Designing an antibody Fv against a NifU domain protein

The target is a NifU C-terminal domain-containing protein of the NIF iron-sulfur cluster assembly system, from Silvanigrellales. Its site is formed mainly by two helical stretches, with an adjoining loop and strand.

Target sequence: MQNLEQYNAIKGFIDEKISPGVMAHGGEVNVISLENNILTLELSGSCGSCSIQAYTSESISNYILEEFPELDDVIVTDQ

Starting Fv: VH: QVQLVQSGAEVKKPGASVKVSCKASGYTFTGDDINWMRQAPGQGLEWMGWIDDSNGETTYADKFQGRVTFTLDTSISTAYMELSRLRSDDTAVYYCARPDPLLFTKASSYWGQGTLVTVSS VL: DVVMTQSPLSLPVTLGQPASISCRSSQSPVSKRRSNNLHWYLQKPGQSPQLLIYLISNRLSGVPDRFSGSGSGTDFTLKISRVEAEDVGVYYCMQIDRGLQTFGQGTKLEIK

This is the structural model for those sequences.
């Protein structure tokens, strides 16, 4: 488990910088876990079969990795 | 509508400092980076760094470390860039810019109009 | 430090013909996901730069579909399928890597 300070920083970034944009696309983002420097998110509420969802997931992953370079990966699931 | 309006052109002597303002409207300062770039006459774009408009954290490009300071006044939605110990090769147009949060990238979408700073004896 | 190298630096094009601009990063990214942080800007004469394409291939709203971006790793390309007079200006690639932003030297596109 990562330290609480790291988790809070990541959660804060998501709530402030990611969640508003996701909501504008008709979706919702939730943090599932932060384990072994791998962040797992759930992206829901948008068109599940749209190519736009896959594109948005890649953009969000890239954005978080640039903000938090200590992360090894960001995984976005739609479940 | 997001707008970034910069302060007017300045003429400075070598060794002086300049402070360029960048006033934002159409959004609240909430967690986006304000980037600073410059462009010498006839030259390309050069990134100087950024400041987080929510908490004031800064990153400066190595070339400007020690000479540039970014600050905020959130009460008037204004960012500032101060460059000290000016030289003639600091003559450039200086830009502020910010990303569009809907794109999920730090690449800037909204740019100020630019501020010409001329450094001459 | 990352160096972004554009080619060509000067690009005279006949109106209605295609144009292609290359951009190369001096460093391989740590992971494939981080190589996607490559963007294209156009600075029209007398104007501030404008973002055209973000994350390699995504056009901003209002950018004509004659503009397309592609690439991976360290090699990236901007293509204009049919150059129009309004496309004149200087094109910059820009990469974000570990929080640092680096512009290419620029490619000046002009109608010959």
């Amino acid at each position: 488990m990562q330290n609480l300070e790291q988790y809070n920083a990541i959660k804060g970034f998501i709530d402030e910088k990611i969640s508003p944009g996701v909501m504008a696309h008709g979706g919702e983002v939730n943090v599932i876990s932060l384990e072994n420097n791998i962040l797992t998110l759930e992206l829901s509420g948008s068109c599940g079969s749209c190519s736009i969802q896959a594109y948005t997931s890649e953009s969000i992953s890239n954005y978080i990795l640039e903000e938090f370079p200590e992360l090894d990966d960001v995984i976005v699931t739609d479940q | 509508q997001v707008q970034l309006v910069q302060s007017g052109a300045e003429v400075k002597k070598p060794g002086a400092s300049v402070k360029v303002s960048c006033k934002a409207s159409g959004y609240t300062f909430t967690g986006d980076d304000i980037n600073w770039m410059r462009q010498a006459p006839g030259q390309g774009l050069e990134w100087m760094g950024w400041i987080d408009d929510s908490n004031g954290e800064t990153t400066y490009a190595d070339k400007f470390q020690g000479r540039v300071t970014f600050t905020l006044d959130t009460s008037i939605s204004t960012a500032y860039m101060e460059l000290s110990r000016l030289r003639s090769d600091d003559t450039a147009v200086y830009y502020c810019a910010r990303p569009d949060p809907l794109l999920f990238t730090k690449a800037s979408s909204y740019w100020g109009q630019g501020t010409l700073v001329t450094v001459s004896s | 430090d990352v160096v972004m190298t554009q080619s060509p630096l000067s690009l005279p094009v006949t109106l209605g013909q295609p144009a292609s601009i290359s951009c190369r990063s001096s460093q391989s990214p740590v992971s494939k996901r981080r190589s996607n942080n490559l963007h294209w800007y156009l600075q029209k004469p007398g104007q501030s730069p404008q973002l055209l394409i973000y994350l390699i291939s995504n056009r901003l709203s209002g950018v004509p579909d004659r503009f397309s971006g592609s690439g991976s790793g360290t090699d990236f390309t901007l293509k204009i399928s049919r150059v129009e007079a309004e496309d004149v200006g200087v094109y910059y690639c820009m990469q974000i890597d570990r929080g640092l932003q680096t512009f290419g030297q620029g490619t000046k596109l002009e109608i010959k």

Every structure and outcome here is computed, and none has been confirmed by experiment. Binder residues carry HC (heavy chain) or LC (light chain), and unlabelled residues are the target's. Numbering is sequential along each chain. Each mutant is compared with the parent sequence, meaning the best design so far.

The first mutant is HC Phe104Ser + LC Arg33Tyr + LC Asp97Leu. The phenylalanine, in CDR-H3, sits between the helices among Ile18, Gly21, Val22, His25, Thr56, Ser59 and Ile60. The arginine, in CDR-L1, pairs with Asp73 and contacts Ser61, Leu65 and Val74, while the aspartate grazes Glu66. The mutant ranks far worse, and the model cannot place it reliably. Losing the large ring is a plausible cause, though the swaps are not separated.

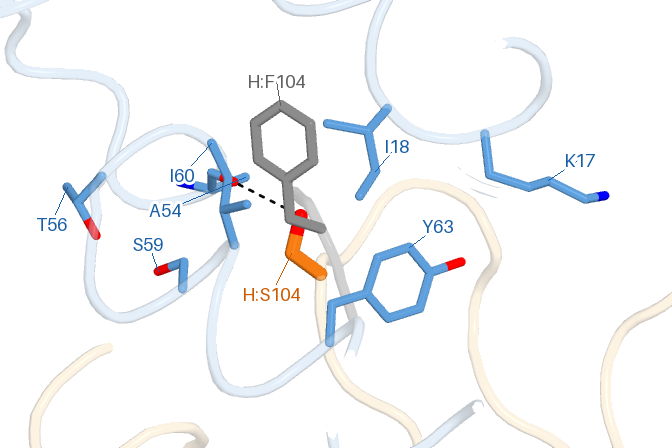
HC Phe104Ser near Ile18, Ile60 and Tyr63, with the old side chain gray, the new one orange and target residues blue. In every panel, a dashed line is a polar contact in that particular model; the text counts only contacts that most of the models share.

HC Leu102Gly + HC Thr105Ile + HC Lys106Pro alters CDR-H3. The leucine rests on Gly21 and hydrogen-bonds through its backbone to His25, the threonine brushes Tyr63, and the lysine lies against Tyr63 while pairing with Glu67. The modelled interaction gets weaker. Proline keeps the Tyr63 contact but loses the salt bridge, and glycine and isoleucine make only glancing contacts. Lost packing and charge pairing probably both contribute.

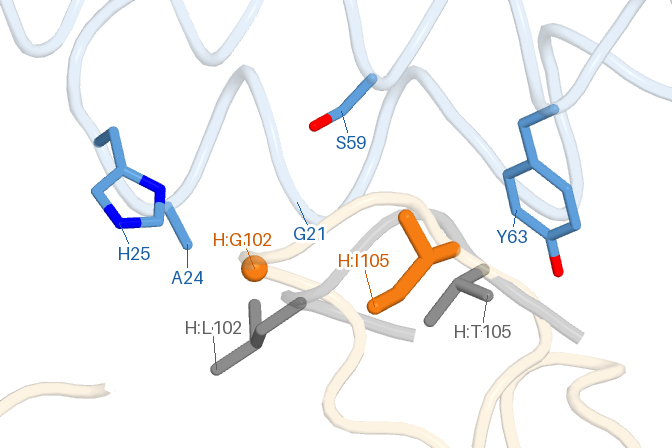
HC Leu102Gly and HC Thr105Ile beside Gly21, His25 and Tyr63.

In HC Asp32Glu + LC Arg33Gln + LC Arg34Trp, the aspartate just reaches Tyr63, while the arginines hold Asp73 and the backbone of Pro69, Leu71 and Val74. This mutant is far less likely to bind, by the model. No dependable pose emerges, perhaps because two positive hydrogen-bond donors are removed from an acidic region.

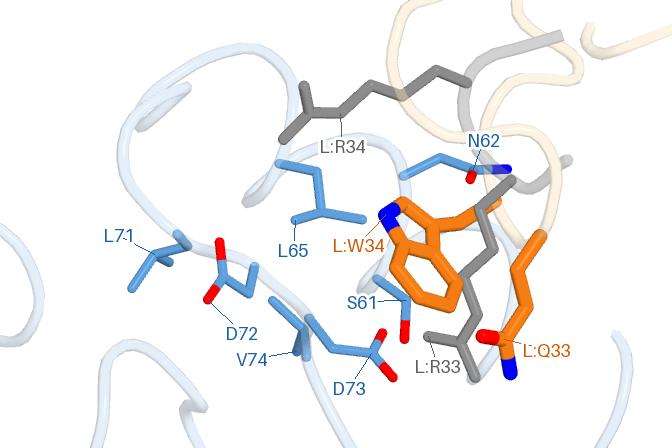
LC Arg33Gln and LC Arg34Trp laid onto the parent pose, near Leu71, Asp73 and Val74.

HC Leu102Phe + HC Thr105Ile + LC Ser35Lys replaces the leucine on Gly21, the threonine near Tyr63 and a CDR-L1 serine with no stable contact. The ranking hardly moves. Phenylalanine covers Gly21 and His25 without the backbone bond, isoleucine stays peripheral, and lysine pairs with Glu58. CDR-L1 loses contacts with Leu65 and Pro69, possibly offsetting the gains.

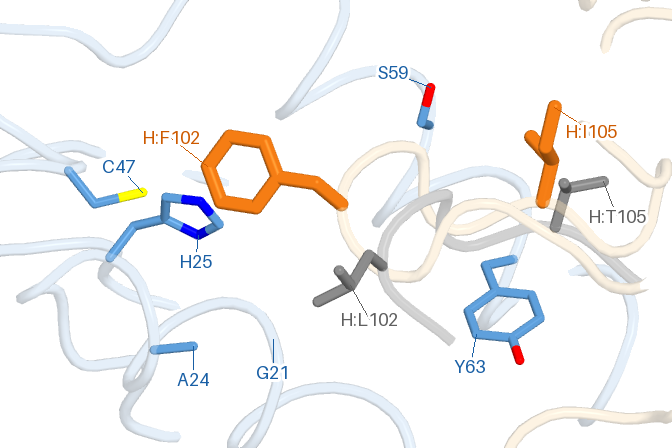
HC Leu102Phe and HC Thr105Ile with Gly21, His25, Ser59 and Tyr63.

Next comes HC Leu103Lys + LC Asn36Asp + LC Ile96Leu. The asparagine hydrogen-bonds to Glu58, while the leucine and isoleucine skim Ser59 and Glu66 respectively. The combination is predicted to be harmful. Although LC Leu96 meets Glu66 more fully, the new aspartate sits close to Glu58, and HC Asp52 loses its salt bridge to Lys17. Repulsion between the neighbouring carboxylates is a likely contributor.

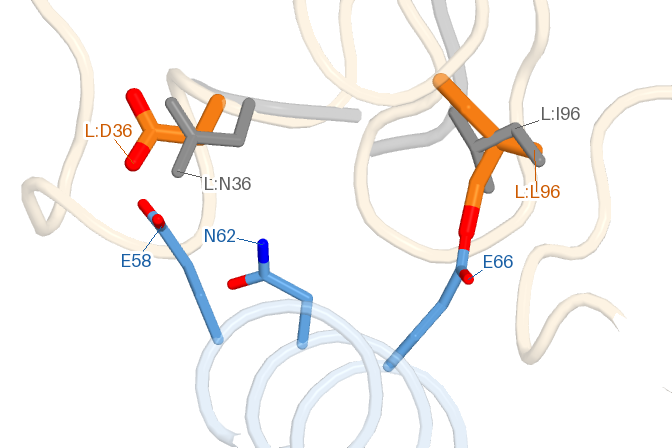
LC Asn36Asp and LC Ile96Leu with Glu58, Asn62 and Glu66.

LC Ser35Leu changes only the serine that lacks a steady partner. It is predicted to be harmless, with no clear benefit. Leucine lies against Glu58 and Asn62, but LC Arg33 lets go of Ser61 and Leu65, suggesting an even trade.

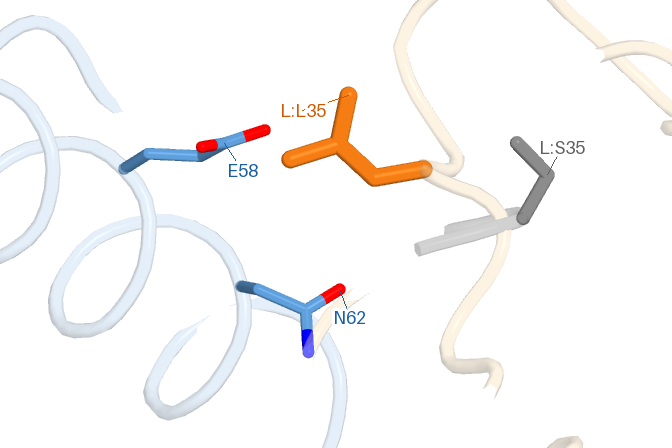
LC Ser35Leu beside Glu58 and Asn62.

HC Asp32Phe replaces the CDR-H1 aspartate at the edge of Tyr63. The swap is expected to enhance affinity and enters the parent sequence. The phenylalanine has no consistent target contact, so direct contacts do not explain the gain. Removing a negative charge near an acidic target may help.

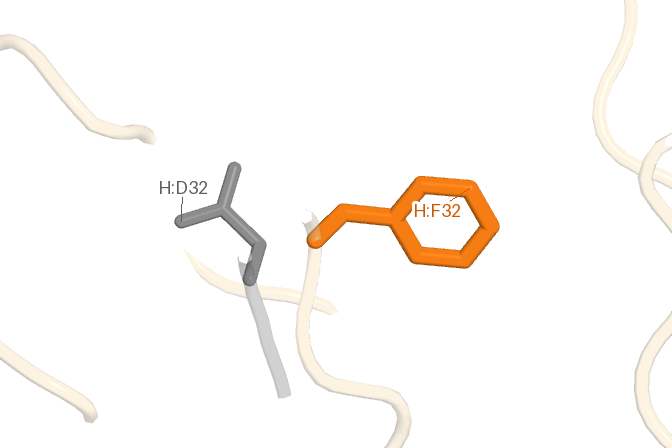
HC Asp32Phe, with the old binder laid onto the new pose and no target residue close enough to draw.

HC Lys106Arg + LC Arg33Tyr + LC Ser35Leu follows. In the updated parent's model, the lysine touches only Tyr63, and neither LC residue has a stable contact. The mutant ranks about the same. Arginine pairs with Glu67, tyrosine meets Leu65, and leucine contacts Glu58 and Asn62. Hydrogen bonds lost elsewhere, to Ser59 and Glu58, may cancel these additions.

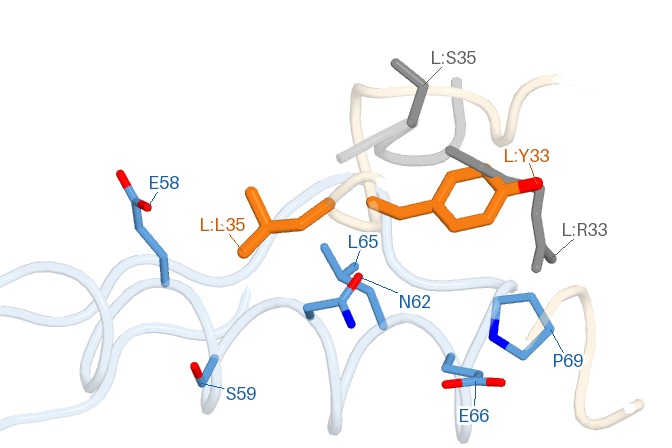
LC Arg33Tyr and LC Ser35Leu near Glu58, Asn62 and Leu65.

HC Leu102Arg + HC Lys106Arg + LC Ser35Leu changes the leucine on Gly21 and His25, the lysine on Tyr63 and the unengaged serine. The modelled interaction gets stronger, and all three swaps are carried forward. HC Arg102 lies along Ala24 and His25, keeping the backbone bond. HC Arg106 rests on Tyr63 and pairs with Glu67 despite nearby Lys17, while LC Leu35 finds no steady partner. The arginines' long reach may explain the gain, but neither is tested alone.

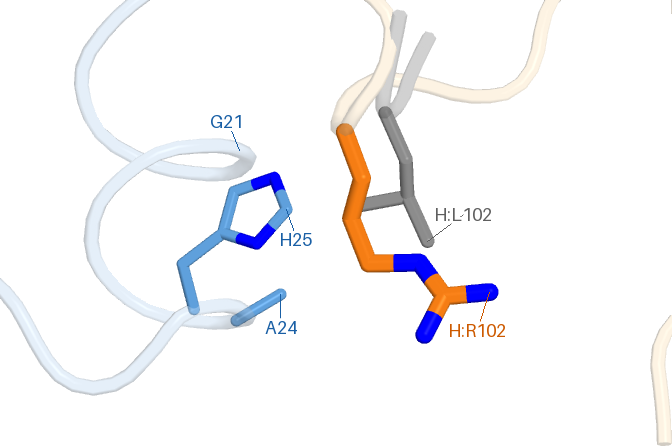
HC Leu102Arg beside Gly21, Ala24 and His25.

In HC Arg102Leu + LC Arg33Lys + LC Asn36Arg, the outgoing HC arginine touches Ala24 and His25, the LC arginine touches Leu65, and the asparagine is now unengaged. Predicted affinity is essentially unchanged. Leucine returns to Gly21 and keeps His25, while lysine pairs with Asp73 and the new arginine with Glu58. Extra salt bridges need not improve a design, perhaps because charged groups must shed water to form them.

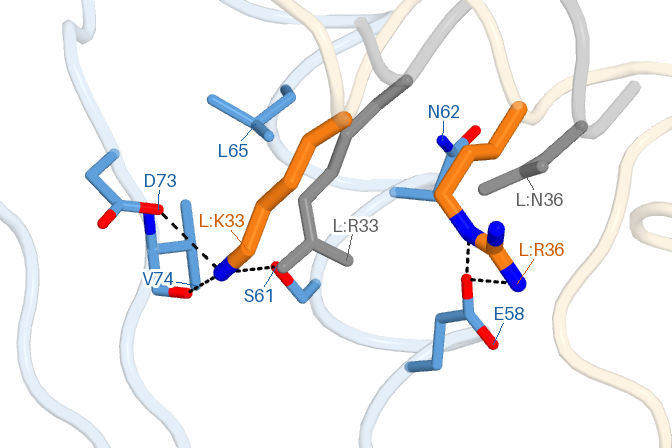
LC Arg33Lys and LC Asn36Arg with Glu58, Leu65 and Asp73.

LC Arg33Tyr + LC Ile56Val + LC Asp97Leu replaces the arginine on Leu65 and two residues, in CDR-L2 and CDR-L3, without lasting contacts. This mutant ranks better and becomes the parent sequence. Tyrosine spans Leu65 and Glu66, while the other two remain unengaged. LC Lys32 gains hydrogen bonds to the Pro69 and Leu71 backbone, so CDR-L1 may be better seated. Two of these swaps appear in the first mutant, which points further to HC Phe104Ser as the problem there.

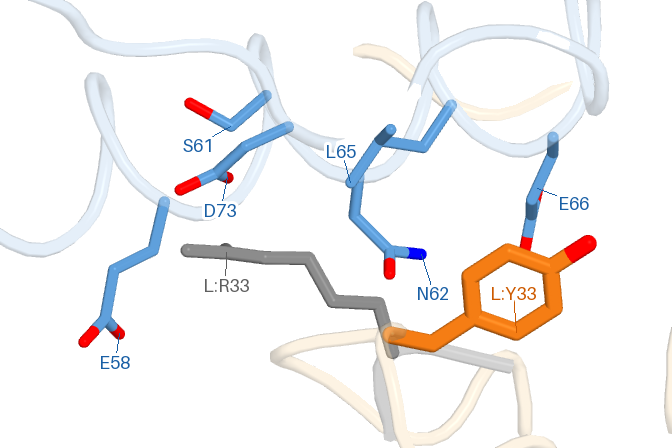
LC Arg33Tyr near Leu65, Glu66 and Asp73.

HC Asp33Trp + HC Phe104His + LC Asn37Tyr alters an aspartate paired with Lys17, the ring between the helices and an asparagine hydrogen-bonded to Glu66. It is expected to reduce affinity sharply, and no reliable pose is found. Histidine may be too polar for the pocket, and the two bulky replacements may disrupt polar contacts.

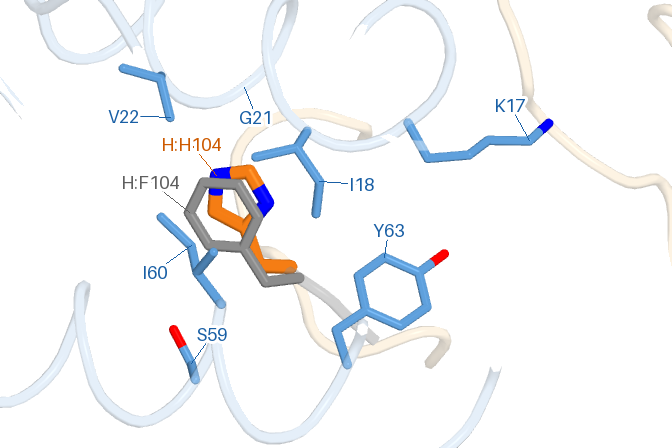
HC Phe104His laid onto the parent pose, among Ile18, Val22, Ile60 and Tyr63.

LC Leu55Asp replaces a CDR-L2 leucine resting against Tyr55. The mutant is less likely to bind, by the model. Aspartate only grazes Ser59, and CDR-L1 loses contacts with Ser59, Ser61 and Leu71. A short carboxylate is probably a poor substitute for hydrocarbon against an aromatic ring.

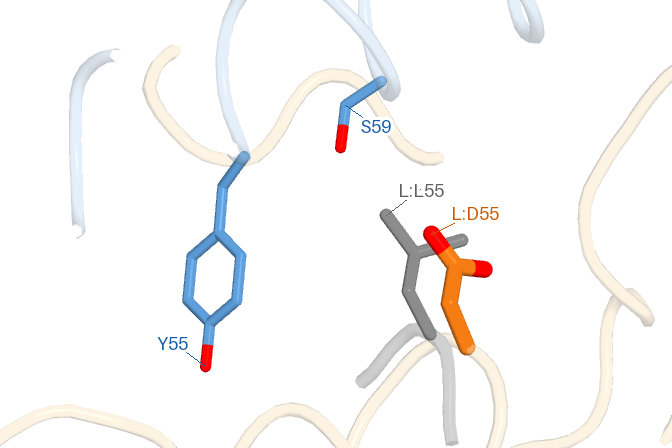
LC Leu55Asp beside Tyr55 and Ser59.

HC Phe104Gln changes only the ring surrounded by Ile18, Val22, Ile60, Tyr63 and their neighbours. It ranks far worse, with no trustworthy placement. This swap isolates the position's importance: a flexible amide presumably cannot fill the largely hydrophobic pocket as phenylalanine does.

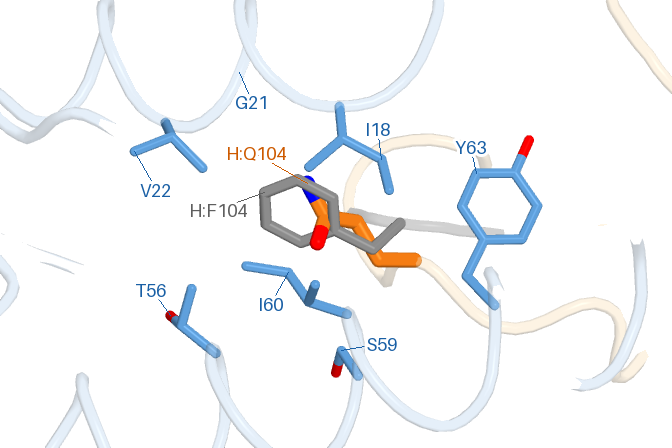
HC Phe104Gln with Ile18, Val22, Ile60 and Tyr63.

LC Tyr33Lys replaces the tyrosine lying across Leu65 and Glu66. The modelled interaction holds about level, and the parent sequence stays. Lysine pairs with Asp73 as LC Arg34 loses that pairing, so the salt bridge seems simply to change hands.

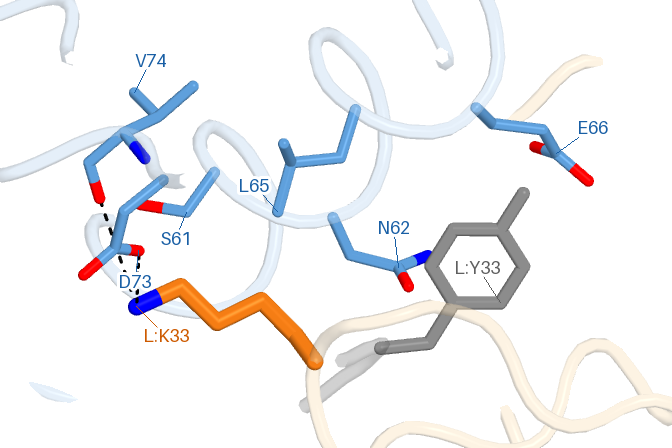
LC Tyr33Lys near Leu65, Glu66 and Asp73.

The best design carries HC Asp32Phe + HC Leu102Arg + HC Lys106Arg + LC Arg33Tyr + LC Ser35Leu + LC Ile56Val + LC Asp97Leu. It ranks far better than the start, and its interface is confidently predicted.

Final Fv: VH: QVQLVQSGAEVKKPGASVKVSCKASGYTFTGFDINWMRQAPGQGLEWMGWIDDSNGETTYADKFQGRVTFTLDTSISTAYMELSRLRSDDTAVYYCARPDPRLFTRASSYWGQGTLVTVSS VL: DVVMTQSPLSLPVTLGQPASISCRSSQSPVSKYRLNNLHWYLQKPGQSPQLLIYLVSNRLSGVPDRFSGSGSGTDFTLKISRVEAEDVGVYYCMQILRGLQTFGQGTKLEIK

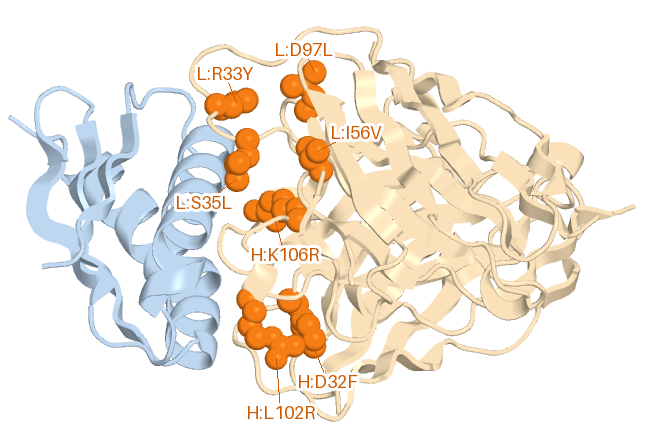
The final complex, with the target pale blue, the binder pale orange and side chains changed from the start as orange spheres.

Above all, the predictions favor phenylalanine at HC 104, filling the pocket between the helices. Around it they favor a residue at HC 102 large enough to pack near His25, and a long positive side chain at HC 106 reaching Tyr63 and Glu67. HC Asp33 and HC Asp52 complement Lys17, and phenylalanine is preferred to aspartate at HC 32 for reasons the contacts leave open.

On the light chain, the favored design sets basic LC Lys32 and LC Arg34 against the target's loop and strand, LC Asn37 against Glu66, and leucines at LC 35 and LC 55 against Tyr55. LC 33 accepts tyrosine or lysine. The predictions argue against small or polar residues at HC 104, aspartate at LC 55 or close to Glu58, and, less certainly, removing both arginines at LC 33 and LC 34 together.